# Reshaping a minibinder for a bacterial immunity protein

The target is immunity protein 8 of a bacterial polymorphic toxin system.

Target sequence: MNAEIKRLHSPDIHDLELYQPEVPEKFGFLLQVMVGPEGVDGEESFDIEVCTPKWLEETYGMNEVVIGRHHLIVREYNYQKIADTIQDFLRECTGESWIEVAEKVSRLGKWEFEDYID

Starting binder: MKEKMLTKSEKKRLRRYFDKYLDDKKKEEGKNKLEKISNASLEEAKKLIEELKNEVKNESPKLYRYLSFISERLTEEEVERRIKFRKKLEQ

Computed backbone of the complex, before any changes:
């Protein structure tokens, strides 16, 4: 069983392909990577913060220690490069069940059902 | 088990937005409302989110949009989808 990107979505950005940040080196937004089994209908959300180093400096205080899971750190906004990077990561997310695949995908983005596994 | 109307990730992001965009009084009021919203029925949660949206409407477009996104996603179908997933894990 392989992972497939079903769609990319953001509550912050109306059109990800046309998005142009006001400050090219300082932005951060929620990206929801909708992923499901390859060739099968259905999708689940894996949440990523797409952000720049300058955004990280501004968002987190000088004395904060941040566990940096689920951040995709970029120097500039390039939709195709972001999409290709995510696709490359997902090519290695394989398993015998969807839960096994989803747990591997969760290394990249926060899985919407991660807290149900407890 | 009763499904929560806000996920841990949604609550975490909302707390960060409250800290960033709201004054001290409003941020604490907002934080107190998150657990109430999370534990409410579907209809009450949507009502509480709309009230919160109106309270922050002029404070932050980003916070307002995120609350709108959460409210629009909260449907009977979405709650049913979450319940079905939880039942699948019990097998």
């Amino acid at each position: 069983m392989n992972a497939e990107i079903k769609r990319l979505h953001s509550p912050d950005i109306h059109d990800l392909e046309l998005y142009q940040p006001e400050v090219p080196e300082k932005f951060g937004f929620l990206l929801q990577v909708m992923v499901g089994p390859e060739g099968v209908d259905g999708e689940e959300s894996f949440d990523i913060e797409v952000c720049t180093p300058k955004w990280l400096e501004e968002t987190y205080g000088m004395n904060e220690v941040v566990i940096g899971r689920h951040h995709l750190i970029v120097r500039e906004y390039n939709y195709q490069k972001i999409a290709d990077t995510i696709q490359d990561f997902l090519r290695e997310c394989t398993g015998e069940s969807w839960i096994e695949v989803a747990e591997k995908v969760s290394r990249l983005g926060k899985w919407e059902f991660e807290d149900y596994i407890d | 088990m009763k499904e929560k109307m806000l996920t841990k990730s949604e609550k975490k992001r909302l707390r960060r937005y409250f800290d960033k965009y709201l004054d001290d009084k409003k941020k604490e009021e907002g934080k107190n409302k998150l657990e109430k919203i999370s534990n409410a029925s579907l209809e009450e949660a949507k009502k509480l989110i709309e009230e919160l949206k109106n309270e922050v409407k002029n404070e932050s477009p980003k916070l307002y949009r995120y609350l709108s996104f959460i409210s629009e996603r909260l449907t009977e179908e979405e709650v049913e989808r979450r319940i079905k997933f939880r039942k699948k894990l019990e097998q």

All structures and outcomes here are computed rather than measured, with binding changes reflecting how a model rates each variant's predicted interface.

## 1. Lys62 to Met, Phe69 to Tyr and Arg81 to Asn leave predicted binding about equal: true or false?

False; predicted binding is far worse, and the starting design remains the incumbent, the best so far. In that binder, Lys62 touches target Asp12 and hydrogen-bonds to Gly28's backbone, Phe69 rests on target Pro11 and Gln32, and Arg81 forms a salt bridge with target Glu112. The variant cannot be placed reliably, so no single substitution can be blamed.

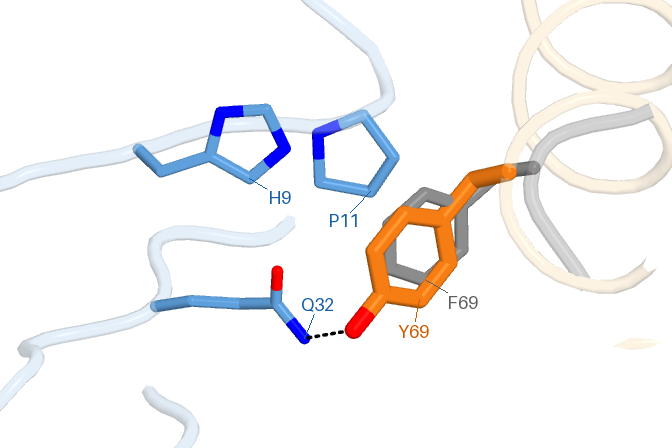
Phe69 to Tyr near target His9, Pro11 and Gln32, with the old side chain gray, the new one orange and target residues blue. Dashes in these pictures mark polar contacts in a single prediction; some don't hold up in repeat predictions, and the text doesn't count them.

## 2. What's the predicted binding verdict on Lys62 to Ser with Tyr66 to Leu?

Favorable: modelled binding strengthens, and this variant becomes the incumbent. Both positions lie on the binder's fourth helix. Ser62 hydrogen-bonds to target Asp12, which the lysine only leaned against, while Leu66 takes over the tyrosine's contact with target Pro11. Smaller side chains may let the helix settle closer to this loop, but the pose shifts too, so the credit stays shared.

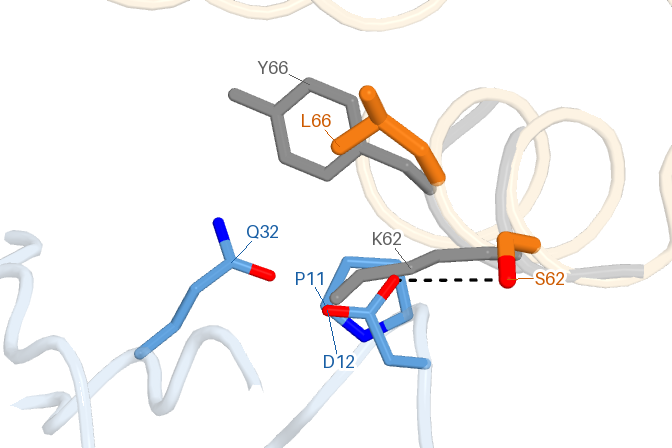
Lys62 to Ser and Tyr66 to Leu near target Pro11, Asp12 and Gln32, with the old binder laid onto the new pose.

## 3. With Arg65 to Met, Leu66 to Phe and Glu72 to Tyr, would predicted binding suffer?

Yes, severely. In the incumbent's fourth helix, Arg65 hydrogen-bonds to target Pro11's backbone, Leu66 sits against that proline, and Glu72 pairs with target Arg7. Removing charged partners while adding aromatic bulk could spoil the fit, though the variant yields no dependable pose to inspect.

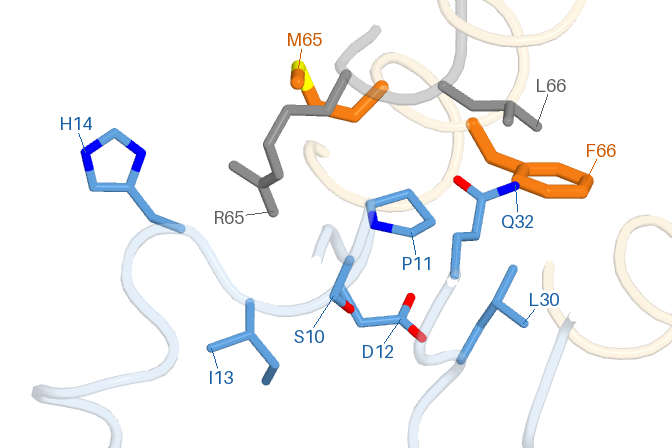
Arg65 to Met and Leu66 to Phe beside the target loop from Ser10 to His14.

## 4. True or false: Arg81 to Tyr would favor predicted binding?

False; modelled binding is essentially unaffected, and the incumbent stays. Arg81, on the binder's fifth helix, forms a salt bridge with target Glu44 and a hydrogen bond to Glu43's backbone. Tyrosine instead hydrogen-bonds to Glu44 and lies against target Phe113, which plausibly compensates for the lost charge.

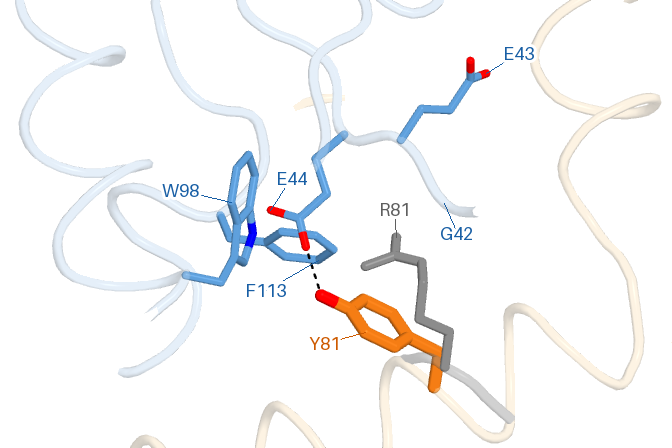
Arg81 to Tyr near target Glu43, Glu44 and Phe113.

## 5. What happens to predicted binding with Arg13 to Lys and Phe69 to Tyr?

Nothing much, so neither is kept. On the binder's first helix, Lys13 preserves the arginine's salt bridge to target Asp47 and its contact with Leu30. Binder Phe69 covers target Arg7, His9, Gln32 and Met34, whereas tyrosine retains only His9. The contacts don't explain why that loss costs so little.

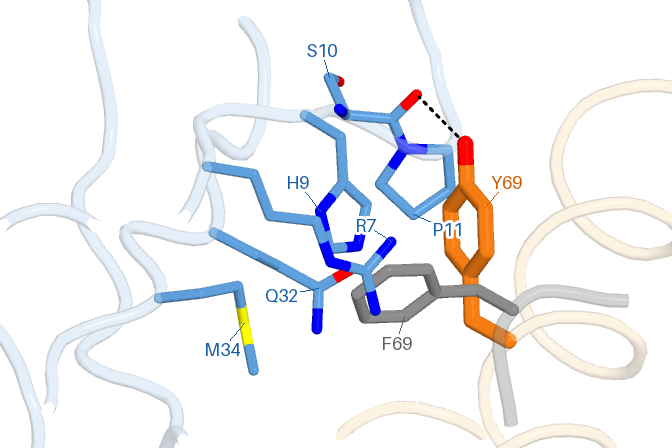
Phe69 to Tyr near target Arg7, His9, Gln32 and Met34.

## 6. The Arg65 to Tyr variant and the incumbent are predicted to bind about equally: true or false?

False; the variant is predicted to bind worse. Binder Arg65 lies along target Pro11 and His14 and donates a hydrogen bond to the proline's backbone. Tyrosine only grazes those residues. A flexible, positively charged donor seems to suit this loop better than a rigid ring.

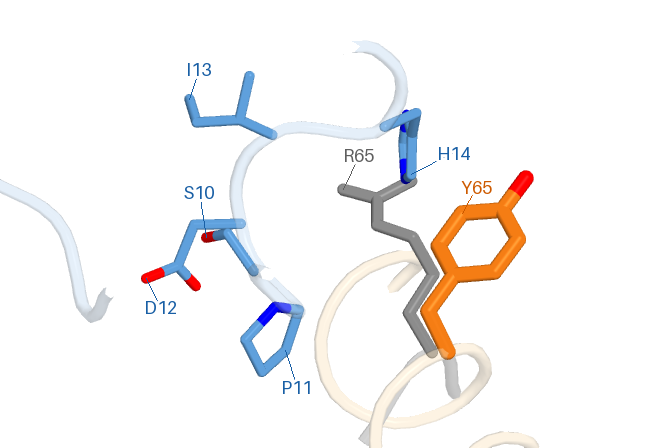
Arg65 to Tyr near target Pro11 and His14.

## 7. What's the predicted binding verdict on Tyr17 to Phe?

Unfavorable: computed binding weakens. Either ring, projecting from the binder's first helix, fits against target Pro11, Asp12 and Leu30, but only tyrosine has a hydroxyl to hydrogen-bond with Asp12. Binder Tyr21 picks up a bond to that aspartate, apparently without making up the difference.

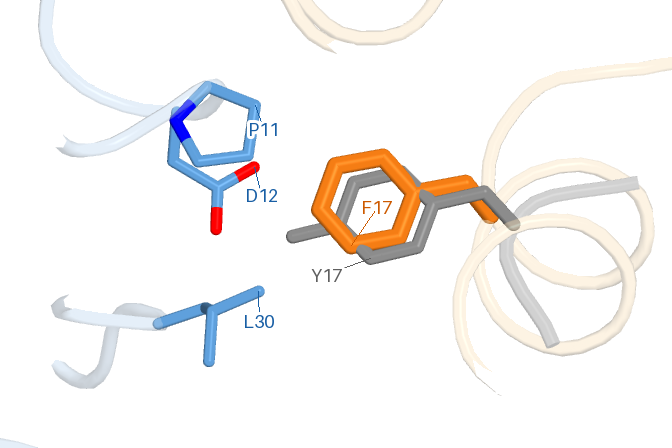
Tyr17 to Phe near target Pro11, Asp12 and Leu30.

## 8. With Arg16 to Gly and Tyr17 to Glu, would predicted binding suffer?

Yes, heavily, and no credible pose emerges. Binder Arg16 can no longer supply its salt bridge to target Glu49, and Tyr17's ring gives way to a negative charge where it met target Asp12. Charge repulsion may contribute, as may glycine's tendency to loosen helices.

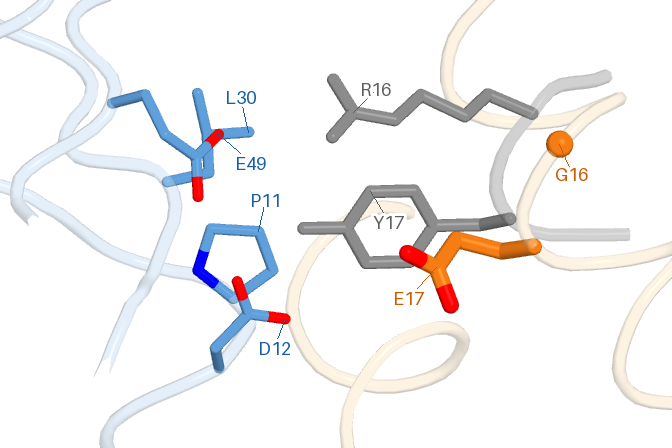
Arg16 to Gly and Tyr17 to Glu near target Pro11, Asp12, Leu30 and Glu49, with the variant laid onto the earlier pose.

## 9. True or false: Arg65 to Gln with Glu72 to Lys would favor predicted binding?

False; the pair strongly disfavors modelled binding and leaves the pose uncertain. Glutamine shortens and neutralizes the binder side chain that reaches target Pro11. Lys72 reverses the charge that paired with target Arg7, potentially turning attraction into repulsion. Their separate effects are unknown.

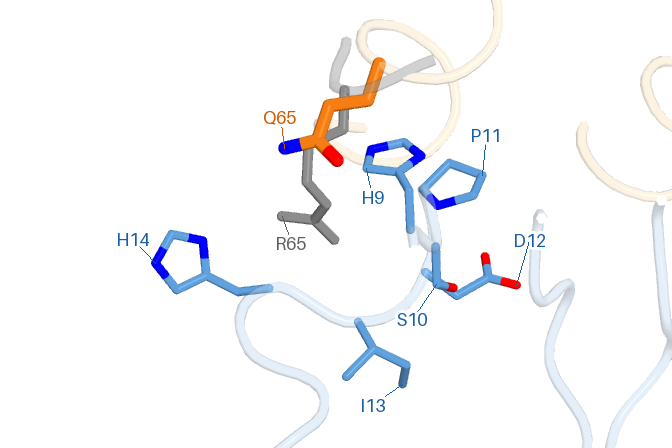
Arg65 to Gln beside the target loop from His9 to His14.

## 10. What happens to predicted binding with Arg65 to Lys and Arg81 to Asn?

It is roughly unchanged, and the incumbent stands. Binder Lys65 still grips the target loop, hydrogen-bonding to the backbones of Ser10 and Ile13 instead of Pro11. Binder Asn81 loses the salt bridge to target Glu44 and finds no lasting replacement. A gain at one position could be masking a loss at the other.

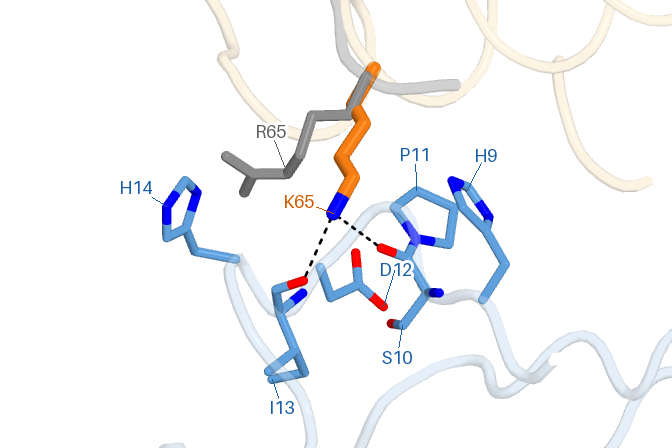
Arg65 to Lys near target His9, Ser10, Pro11 and Ile13.

## 11. The Arg13 to Asn variant and the incumbent are predicted to bind about equally: true or false?

False; the variant is predicted to bind far better and becomes the incumbent. Binder Asn13 trades the arginine's salt bridge with target Asp47 for a hydrogen bond and gives up touching Leu30. Meanwhile, the binder's fifth helix gains contacts with target Ile99, Tyr116 and Ile117. A short polar side chain may let the whole binder seat better, even at the cost of a charge pair.

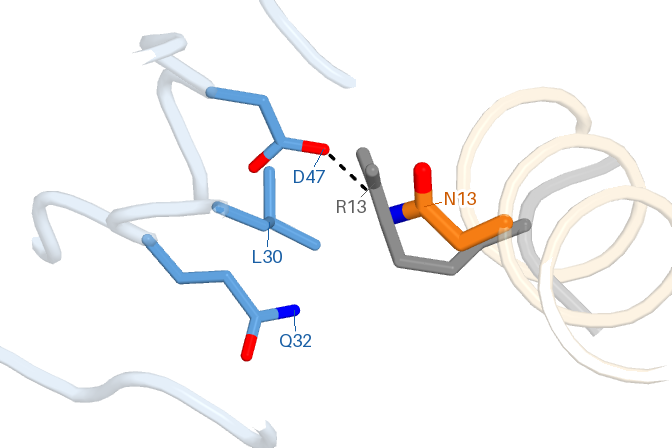
Arg13 to Asn near target Leu30, Gln32 and Asp47.

## 12. What's the predicted binding verdict on Asn13 to Phe with Leu89 to Asn?

Unfavorable: expected binding is weaker. Binder Phe13 presses against target Leu30 and Asp47 but cannot hydrogen-bond to the aspartate. On the fifth helix, Leu89 touches target Ile99, Tyr116 and Ile117, while asparagine keeps only Ile117. Either mismatch could be responsible: a nonpolar ring beside an acid, or an amide on a hydrophobic patch.

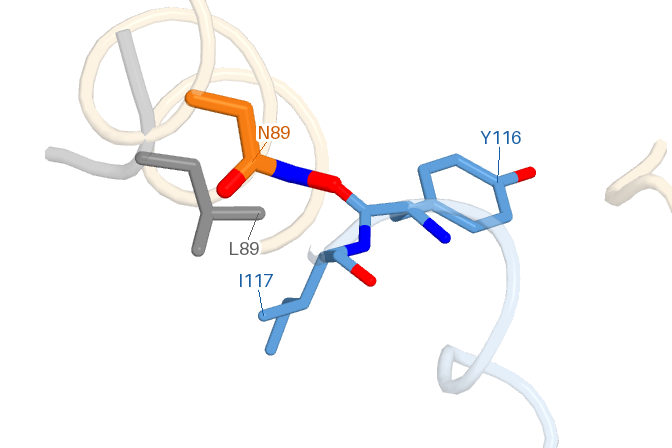
Leu89 to Asn near target Tyr116 and Ile117, with the old binder laid onto the new pose.

## 13. With Arg81 to Ser, would predicted binding suffer?

Yes, it would. Serine appears too short to reach target Glu44, so the binder's salt bridge disappears without a substitute. Tyrosine, tolerated earlier, still reached that glutamate. Asparagine did not, but it came with a second substitution and in an earlier incumbent.

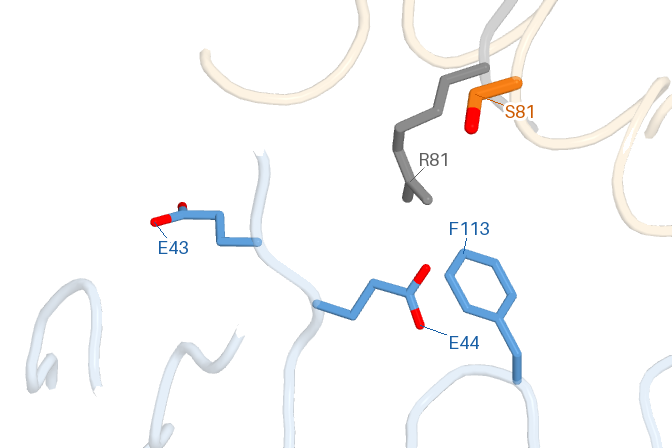
Arg81 to Ser near target Glu43, Glu44 and Phe113.

## 14. True or false: Arg86 to Gln would favor predicted binding?

False; computed binding holds level, and the substitution is not kept. Arg86, on the binder's fifth helix, rests on target Tyr116 and Ile117 without forming a salt bridge. Glutamine retains the Tyr116 contact, suggesting that charge matters little here.

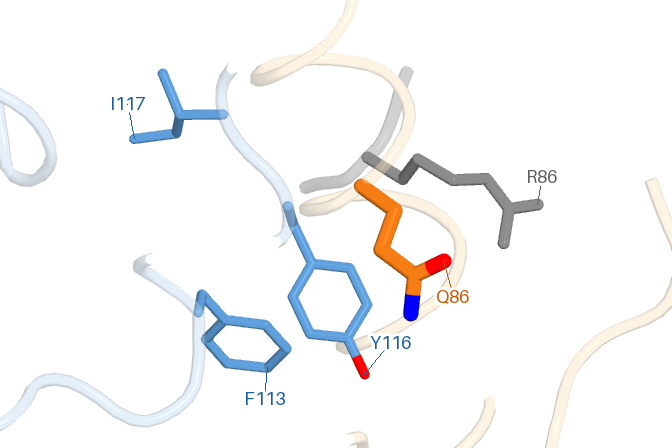
Arg86 to Gln near target Phe113, Tyr116 and Ile117.

## 15. What happens to predicted binding with Arg73 to Ser?

It gets much weaker. From the binder's fourth helix, Arg73 lies against target Met34 and forms a salt bridge with Glu112. Serine sustains neither interaction. This lone substitution suggests that the site needs arginine's reach, its charge or both.

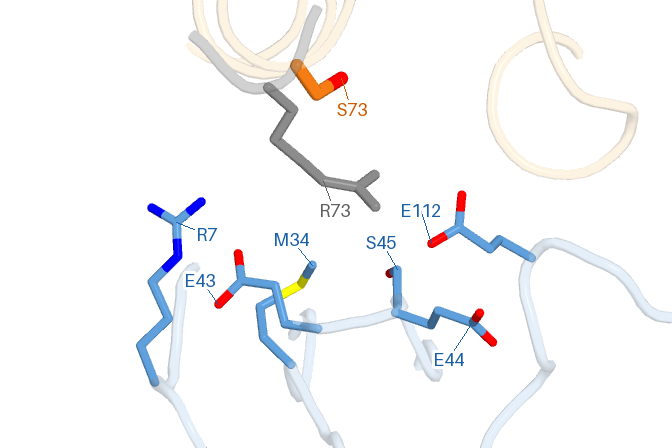
Arg73 to Ser near target Arg7, Met34 and Glu112.

## 16. Lys12 to Glu, Arg16 to Asp and Leu66 to His leave predicted binding about equal: true or false?

False; predicted binding is worse. Binder Glu12 gains a salt bridge with target Lys110, which the lysine merely brushed, and His66 keeps the leucine's contact with target Pro11. However, binder Asp16 forfeits the salt bridge to target Glu49. That charge reversal is a plausible cause, though it is not tested alone.

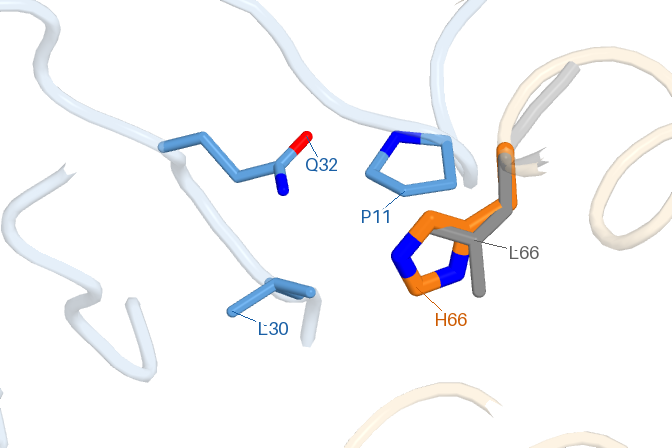
Leu66 to His near target Pro11, Leu30 and Gln32.

## 17. What's the predicted binding verdict on Tyr17 to Val with Arg82 to His?

Strongly unfavorable: modelled binding drops sharply, with no trustworthy pose. Valine lacks both the ring and the hydroxyl that binder Tyr17 presents to target Pro11, Asp12 and Leu30. Losing the hydroxyl alone was already costly, but replacing binder Arg82, which touches target Phe113, may contribute too.

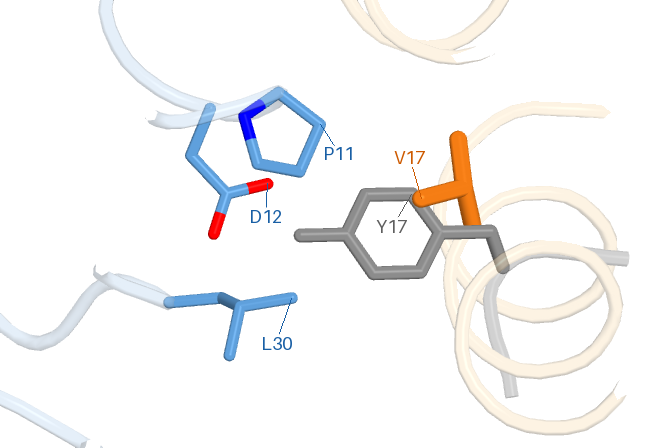
Tyr17 to Val near target Pro11, Asp12 and Leu30.

## 18. With Thr7 to Gln, Arg65 to Ser and Leu66 to Arg, would predicted binding suffer?

Yes, greatly, and the binder finds no convincing placement. Its Thr7, just before the first helix, touches target Phe113, while Arg65 and Leu66 both meet target Pro11. Shortening the hydrogen-bond donor and putting a bulky charge beside it could disrupt that hold, but the effects cannot be separated.

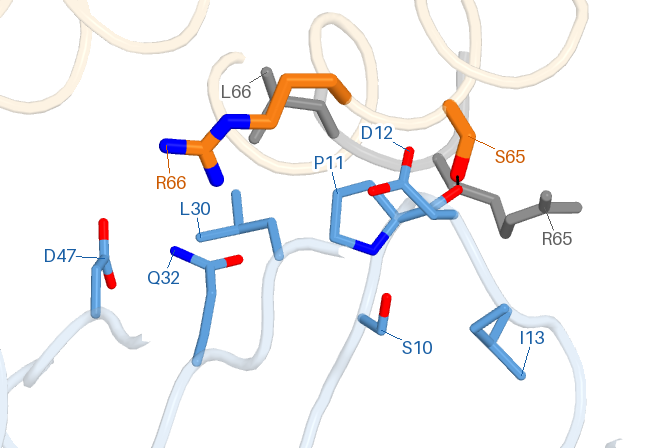
Arg65 to Ser and Leu66 to Arg near target Ser10, Pro11, Asp12 and Ile13.

## 19. True or false: Lys8 to Arg, Ser9 to Leu and Arg86 to Val would favor predicted binding?

True; modelled binding improves, and all three are kept. On the binder's first helix, Arg8 preserves the lysine's hydrogen bond to target Asp115's backbone, adds contact with Tyr116 and bonds to it through its own backbone. Binder Leu9 spans target Asp47, Lys110 and Glu112, where serine touched only Glu112. Binder Val86 stays on target Tyr116 and exchanges Ile117 for Phe113. Fuller packing may explain the gain, which belongs to the group.

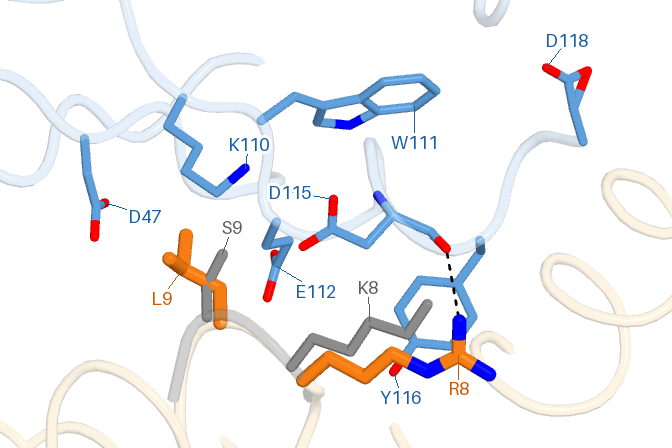
Lys8 to Arg and Ser9 to Leu near target Asp47, Lys110, Glu112, Asp115 and Tyr116.

## What this target wants from a binder

The best design overall carries Lys8 to Arg, Ser9 to Leu, Arg13 to Asn, Lys62 to Ser, Tyr66 to Leu and Arg86 to Val. It is predicted to bind far better than the starting design, with a confidently modelled interface.

Final binder: MKEKMLTRLEKKNLRRYFDKYLDDKKKEEGKNKLEKISNASLEEAKKLIEELKNEVKNESPSLYRLLSFISERLTEEEVERRIKFVKKLEQ

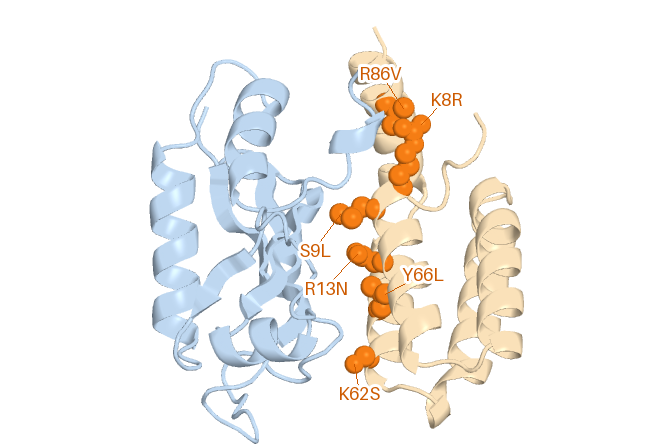
The whole final complex, with the target pale blue, the binder pale orange and side chains that differ from the start as orange spheres.

Around the target's Pro11 and Asp12 loop, the predictions favor hydrogen-bond donors supported by compact packing: binder Tyr17 with its hydroxyl, Ser62 alongside Leu66, and a long, positive side chain at 65. Facing target Asp47, they favor a short amide at binder position 13 over arginine.

They also favor keeping binder Arg73 against target Glu112 and a side chain at 81 that reaches target Glu44. The salt bridges from binder Arg16 to target Glu49 and binder Glu72 to target Arg7 look worth preserving, although those positions change only in combinations.

Packing completes the modelled interface. Binder Phe69 covers target His9, Gln32 and Met34, Arg8 and Leu9 meet the target's C-terminal stretch, and hydrophobic Phe85, Val86 and Leu89 share the patch formed by target Trp98, Ile99, Phe113, Tyr116 and Ile117.

The predictions disfavor removing binder Tyr17's hydroxyl, placing tyrosine at 65, or shortening Arg73 or Arg81 to serine. With less certainty, they also argue against reversing the charges at binder positions 16 and 72 or making 89 polar.